Client: The target is a bacterial addiction module antidote protein of the HigA family: MSNQLLYNPHAGEILKEEFLRPLDMSQNALAKAIDVPPNRIHAIIRGIRRVTANTDLRLCKFFSLSNGYFLRLQIDHEIMETNKQIKTELQHIKVYNRSMHIAVA

The starting nanobody is: QVQLVESGGGSVQAGGSLRLSCAASGSTDYIQAMGWFRQAPGKEREGVAALRRPLGRTYYADSVKGRFTVSLDNAKNTVYLQMNSLKPEDTALYYCAATVFYRRELLRPESYDYWGQGTQVTVSA

Where do they meet?

Consultant: Numbering sequentially along each chain, the site covers target helix residues from Ile14 to Leu23 and Tyr69 to Asp76, plus loop residues Gln4, Tyr7, Pro9, Leu65 and Ser66. The nanobody's CDR1 lies by Tyr69 and Arg72, CDR2 by Glu18, Phe19 and Leu23, and CDR3 runs from Asp76 toward the target's N-terminus. Every structure and binding effect we discuss is computed, not measured.

Client: Each round mutates the best design so far, which I'll call the reference. What does Q32F+L55F+R57F do?

Consultant: Computed binding goes down sharply, and no reliable complex emerges. In the reference, binder Gln32 hydrogen-bonds to target Tyr69, Leu55 rests on target Phe19 and Leu23, and Arg57 forms a salt bridge with target Glu18. Phenylalanine can supply neither polar interaction and may crowd position 55, but the blame can't be divided.

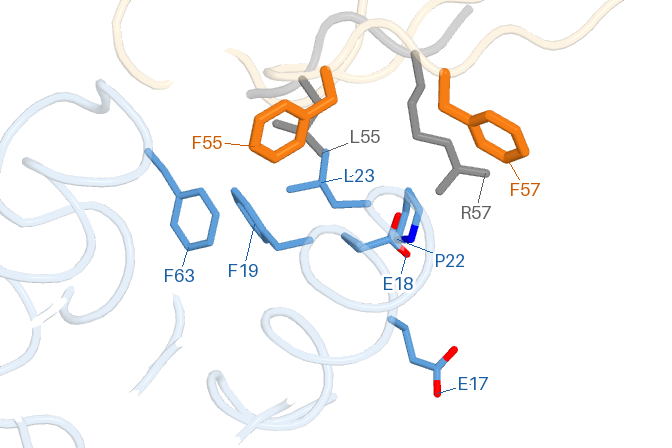
L55F and R57F near target Glu18, Phe19, Pro22 and Leu23, with old side chains gray, new ones orange and target residues blue. Only one of the repeated predictions is pictured each time, with dashes for its possible hydrogen bonds; some don't hold up in repeat predictions, and the text doesn't count them.

Client: And D29P, in CDR1?

Consultant: It is expected to hurt. Binder Asp29 only grazes target Ser66, and with proline the placement becomes uncertain. So faint a contact hardly explains that; proline's rigid backbone may distort the loop.

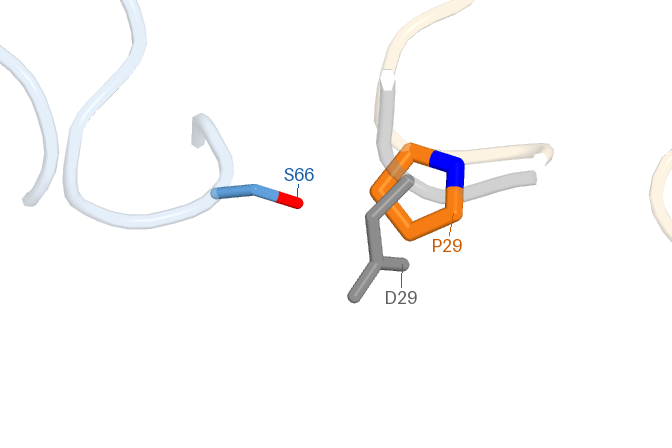
D29P beside target Ser66.

Client: How about P54Y, in CDR2?

Consultant: Predicted affinity decreases. Binder Pro54 nestles against target Phe19, Leu65 and Tyr69, whereas the tyrosine variant has no dependable pose. A compact ring probably fits this hydrophobic spot better than a bulky one, and proline may also shape the loop.

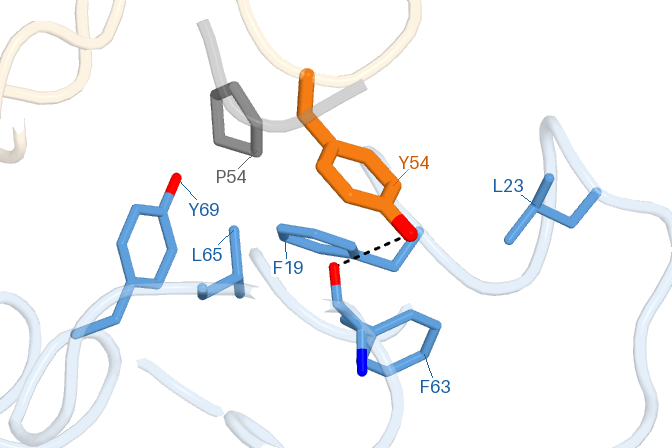
P54Y among target Phe19, Leu65 and Tyr69.

Client: Next door, L55K?

Consultant: The predicted effect is strongly negative. Binder Leu55 covers target Phe19 and Leu23, and the lysine variant finds no convincing position. Putting a charge against those nonpolar side chains is a likely cost. As a lone mutation, this shows that the model is sensitive to position 55 itself.

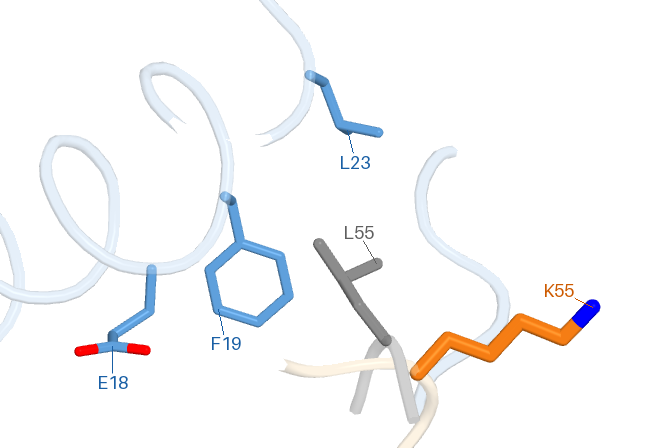
L55K near target Glu18, Phe19 and Leu23.

Client: What happens with F101I, in CDR3?

Consultant: It is predicted to improve binding. Binder Phe101 leans on target Asp76, while isoleucine lies against target Met80 instead. An aromatic ring is an indifferent partner for a carboxylate, so pairing an aliphatic side chain with methionine plausibly works better. The reference now carries Ile101.

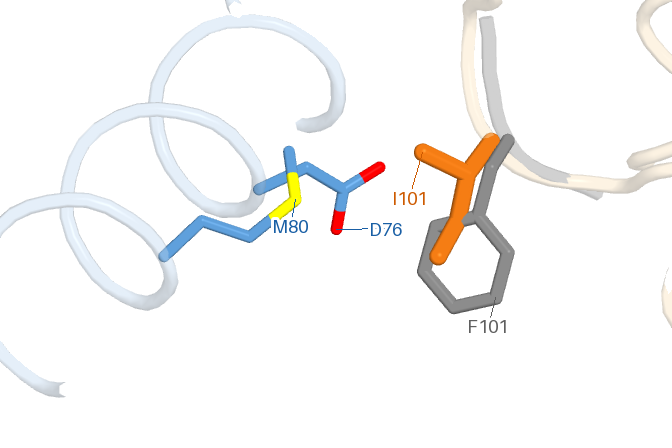
F101I near target Asp76 and Met80.

Client: On that background, Q32M+R57K+R104Y+E110L?

Consultant: Computed binding stays about level. Binder Met32 gives up the hydrogen bond to target Tyr69 but lies against both that ring and Leu73. Lys57 loses arginine's contacts with target Glu18 and Pro22. Tyr104 rests on target Tyr7 as arginine does, and Leu110 brushes target Leu6, where glutamate has no lasting contact. Gains may offset losses, or all may be small. None is kept.

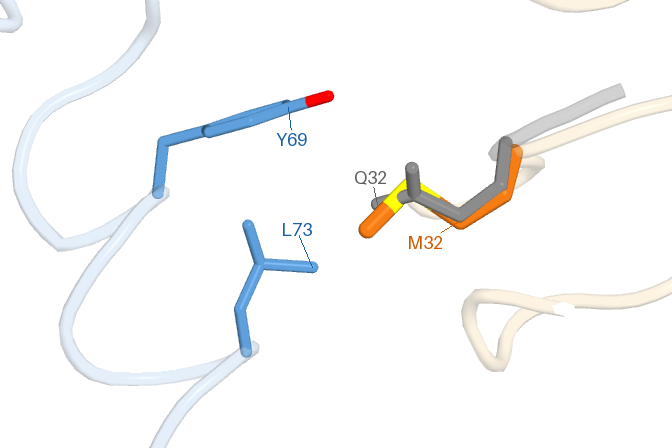
Q32M beside target Tyr69 and Leu73.

Client: What about G56Q+V100L+I101R?

Consultant: Predicted affinity increases. Binder Arg101 trades isoleucine's contact with target Met80 for a salt bridge to Asp76, and binder Tyr102 gains a contact with target Tyr7. Position 56 makes no lasting contact either way, and Leu100 only skims Asp76, like the valine. Pairing opposite charges is the most visible explanation, though it isn't isolated. All three mutations enter the reference.

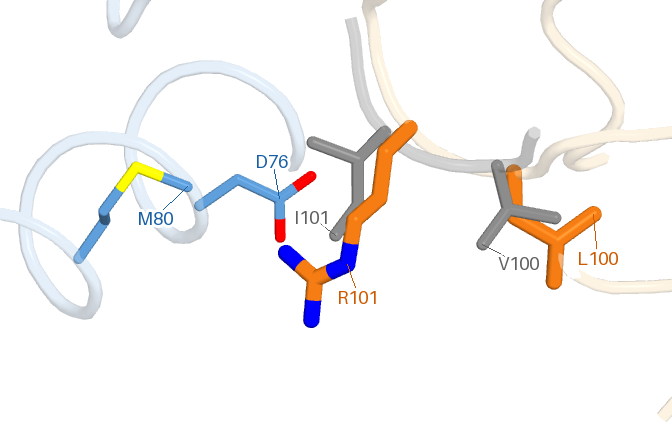
I101R and V100L near target Asp76 and Met80.

Client: Then D29T+Y30F+L55M+R104K?

Consultant: The set is predicted to impair binding badly, although the contacts change little. Binder Thr29 still grazes target Ser66 but no longer Arg72, Phe30 stays on target Arg72, and Lys104 stays on target Tyr7. Met55 touches target Phe19 and Leu23, where this reference's leucine touches Pro22 and Leu23. Those shifts don't account for so large a drop.

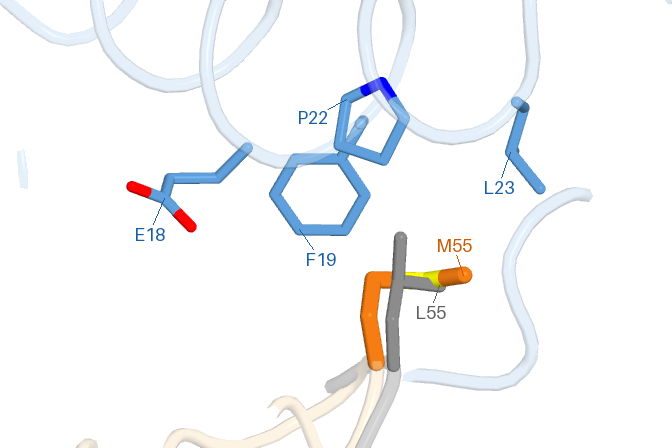
L55M near target Phe19, Pro22 and Leu23.

Client: How does L55N+R57M+R104L fare?

Consultant: Computed binding falls steeply, with no trustworthy pose. Asparagine puts a polar amide where binder Leu55 meets target Pro22 and Leu23. Methionine can't reproduce Arg57's salt bridge to target Glu18, and leucine replaces the arginine lying on target Tyr7. I suspect position 55, given L55K, but any of them could contribute.

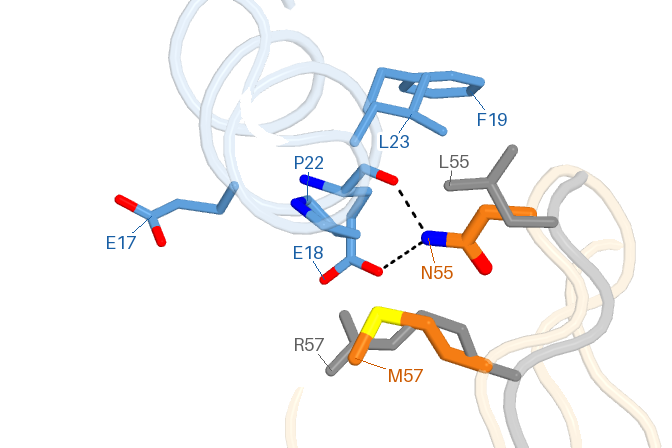
L55N and R57M near target Glu18, Phe19, Pro22 and Leu23.

Client: And D29E+Q32E+R108V+S111N?

Consultant: That combination is expected to help. Binder Glu29, a carbon longer than aspartate, now lies against target Ser66 and hydrogen-bonds to it. Glu32 keeps glutamine's hydrogen bond and close contact with target Tyr69. Val108 and Asn111 both come lightly against target Gln4, where the old residues have no stable contact. Extra reach at 29 could matter, but the credit belongs to the set, which becomes the reference.

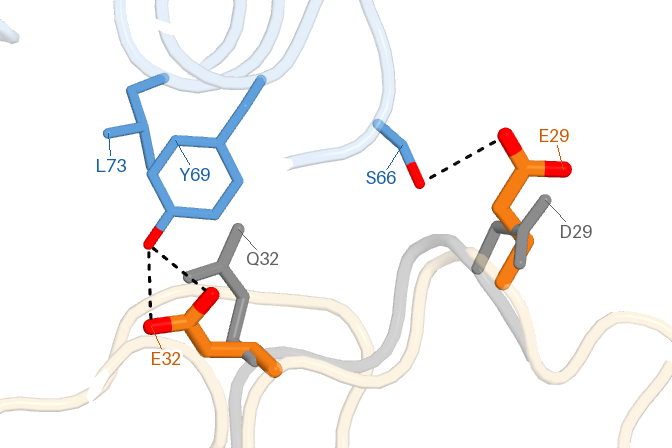
Q32E and D29E near target Ser66, Tyr69 and Leu73.

Client: What does E29Q do on its own?

Consultant: Predicted affinity is essentially unchanged. Binder Gln29 loses the hydrogen bond and only brushes target Ser66. That suggests neither the bond nor the negative charge is worth much, so the previous gain shouldn't be pinned on them. The reference keeps Glu29.

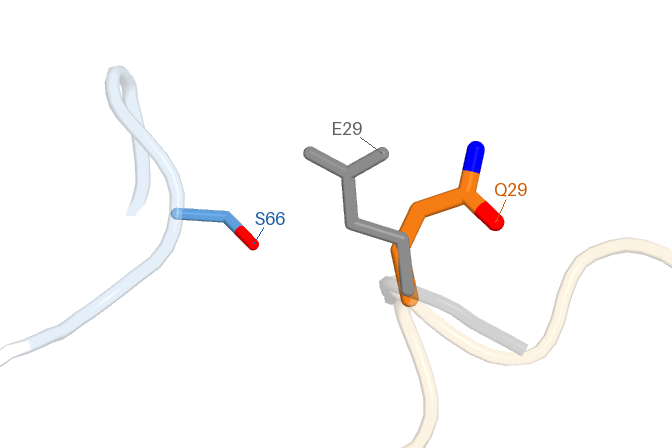
E29Q beside target Ser66.

Client: What about Y30F+R57L+Y102D?

Consultant: The predicted effect is heavily negative, and the complex can't be placed reliably. In the reference, binder Tyr102 spreads across target Tyr7, Pro9, Ile14 and Glu18, hydrogen-bonding to that glutamate. Aspartate would remove the ring and bring like charges together. Leu57 also forfeits a salt bridge to Glu18, while Phe30 drops a hydroxyl from the ring on target Arg72. A poorer match around Glu18 is a reasonable guess.

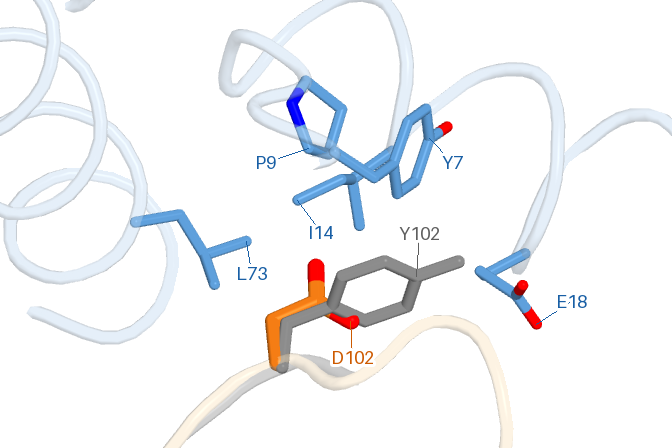
Y102D laid onto the reference pose, near target Tyr7, Pro9, Ile14 and Glu18.

Client: And E29L+E32L+Y102W?

Consultant: It is expected to hurt a great deal, and no credible pose appears. The leucines can't make the binder glutamates' hydrogen bonds to target Ser66 and Tyr69, and tryptophan lacks the hydroxyl Tyr102 offers target Glu18. Bonds at 29 and 32 have each been lost in neutral rounds, so tryptophan's bulk or the accumulated losses may matter more.

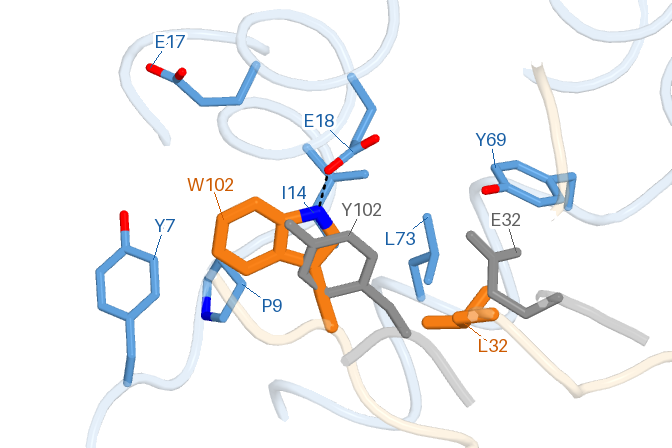
Y102W and E32L near target Tyr7, Ile14, Glu18 and Tyr69.

Client: How about R52V+P54L+L55W+Y102H?

Consultant: Predicted affinity decreases greatly, leaving the binding mode unresolved. Valine removes binder Arg52's salt bridge to target Glu18. Leu54 and Trp55 add bulk where proline and leucine fit around target Phe19, and histidine is smaller and more polar than Tyr102. With so much of the interface disturbed, no single cause stands out.

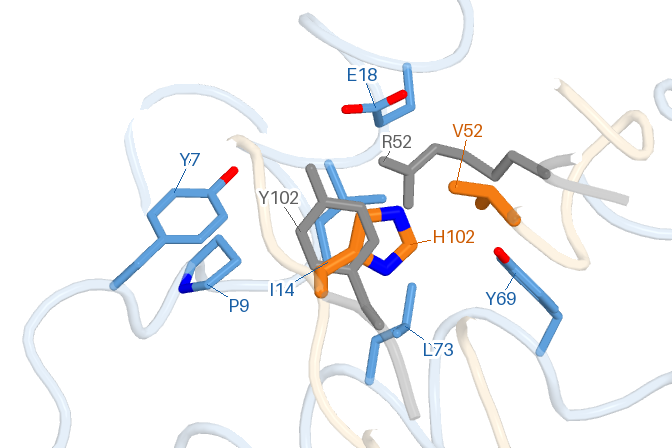
Y102H and R52V near target Tyr7, Pro9, Ile14 and Glu18.

Client: Within CDR3, R101G+Y102W+R104P+V108A?

Consultant: Computed binding goes down. Binder Gly101 loses the salt bridge to target Asp76. Trp102 covers the same target residues as tyrosine, without the hydrogen bond to Glu18. Pro104 still touches target Tyr7 but lacks the hydrogen bond arginine makes there in this reference. Ala108 leaves target Gln4, while binder Tyr30 gains a contact with target Ser66. Tryptophan can therefore fit in the model, and the lost polar interactions together may explain the decline.

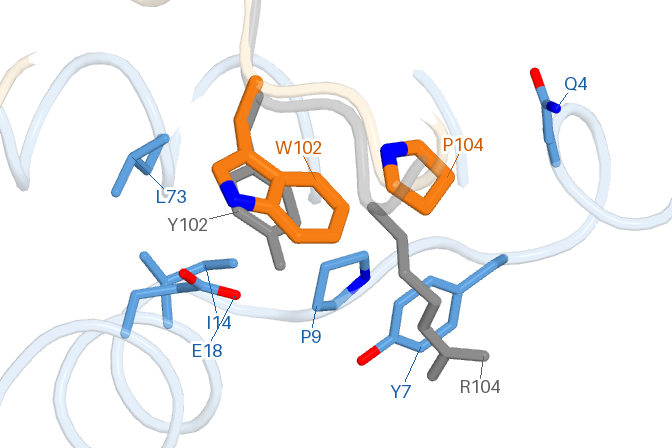
Y102W and R104P near target Tyr7, Pro9, Ile14 and Glu18.

Client: What comes of R52K+L55A+R104Y?

Consultant: It is predicted to impair binding severely, and the pose is uncertain. Alanine is probably too short to cover target Phe19, Pro22 and Leu23 as binder Leu55 does. Lysine keeps Arg52's charge but may pair less well with target Glu18. R104Y replaces the arginine bonded to target Tyr7, but it also appears in a neutral round, so suspicion falls more on CDR2.

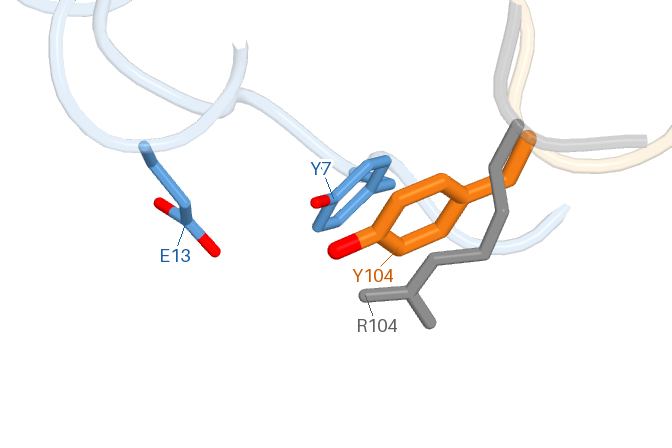
R104Y laid onto the reference pose, near target Tyr7 and Glu13.

Client: And E29H+Y30D+R57K+Y102K?

Consultant: The predicted effect is very negative, with no well-defined complex. Binder Tyr30 loses its ring against target Arg72, and Tyr102 loses its ring against target Pro9 and Ile14. Each replacement has a charge complementary to a neighbor, Arg72 or Glu18, yet that apparently doesn't compensate. His29 and Lys57 also replace residues bonded to target Ser66 and Glu18, so the cause remains unassigned.

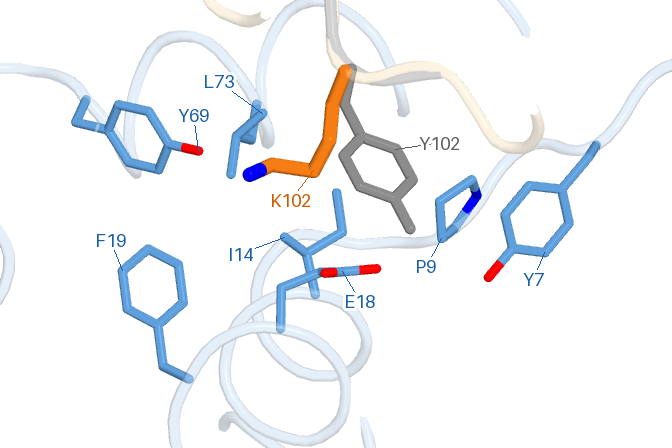
Y102K laid onto the reference pose, near target Tyr7, Pro9, Ile14 and Glu18.

Client: Which design comes out best overall?

Consultant: The one carrying D29E+Q32E+G56Q+V100L+F101R+R108V+S111N. Its predicted binding is far better than the starting design's, though the modelled interface is only moderately certain.

Its sequence is: QVQLVESGGGSVQAGGSLRLSCAASGSTEYIEAMGWFRQAPGKEREGVAALRRPLQRTYYADSVKGRFTVSLDNAKNTVYLQMNSLKPEDTALYYCAATLRYRRELLVPENYDYWGQGTQVTVSA

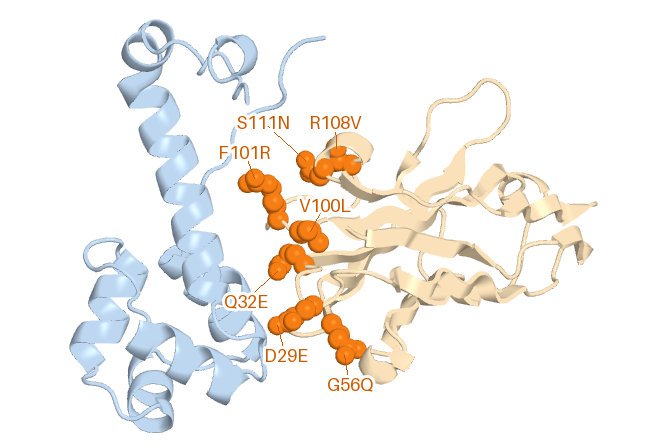
The final complex, with the target pale blue, the binder pale orange and side chains that differ from the start as orange spheres.

Client: So what does this target want from a binder?

Consultant: The predictions favor compact nonpolar residues, binder Pro54 and Leu55, on the patch formed by target Phe19, Pro22, Leu23, Leu65 and Tyr69. Every variant altering either fares worse, and each has a lone mutation as evidence.

Around target Glu18 they favor binder Arg52, Arg57 and Tyr102, whose ring also covers target Tyr7, Pro9 and Ile14. That evidence comes from combined mutations, and Lys57 is tolerated in one set. At binder position 101, they prefer a side chain suited to its neighbor: isoleucine for target Met80 or, in the best design, arginine for Asp76.

Binder Tyr30 on target Arg72 and Arg104 on target Tyr7 fill out the interface, with Glu29 and Glu32 facing target Ser66 and Tyr69. Positions 29, 32 and 104 show some latitude. The predictions argue against proline at 29, a bulky ring at 54, charge or a change of shape at 55, and stripping away the polar partners of target Glu18 or the tyrosine ring at 102.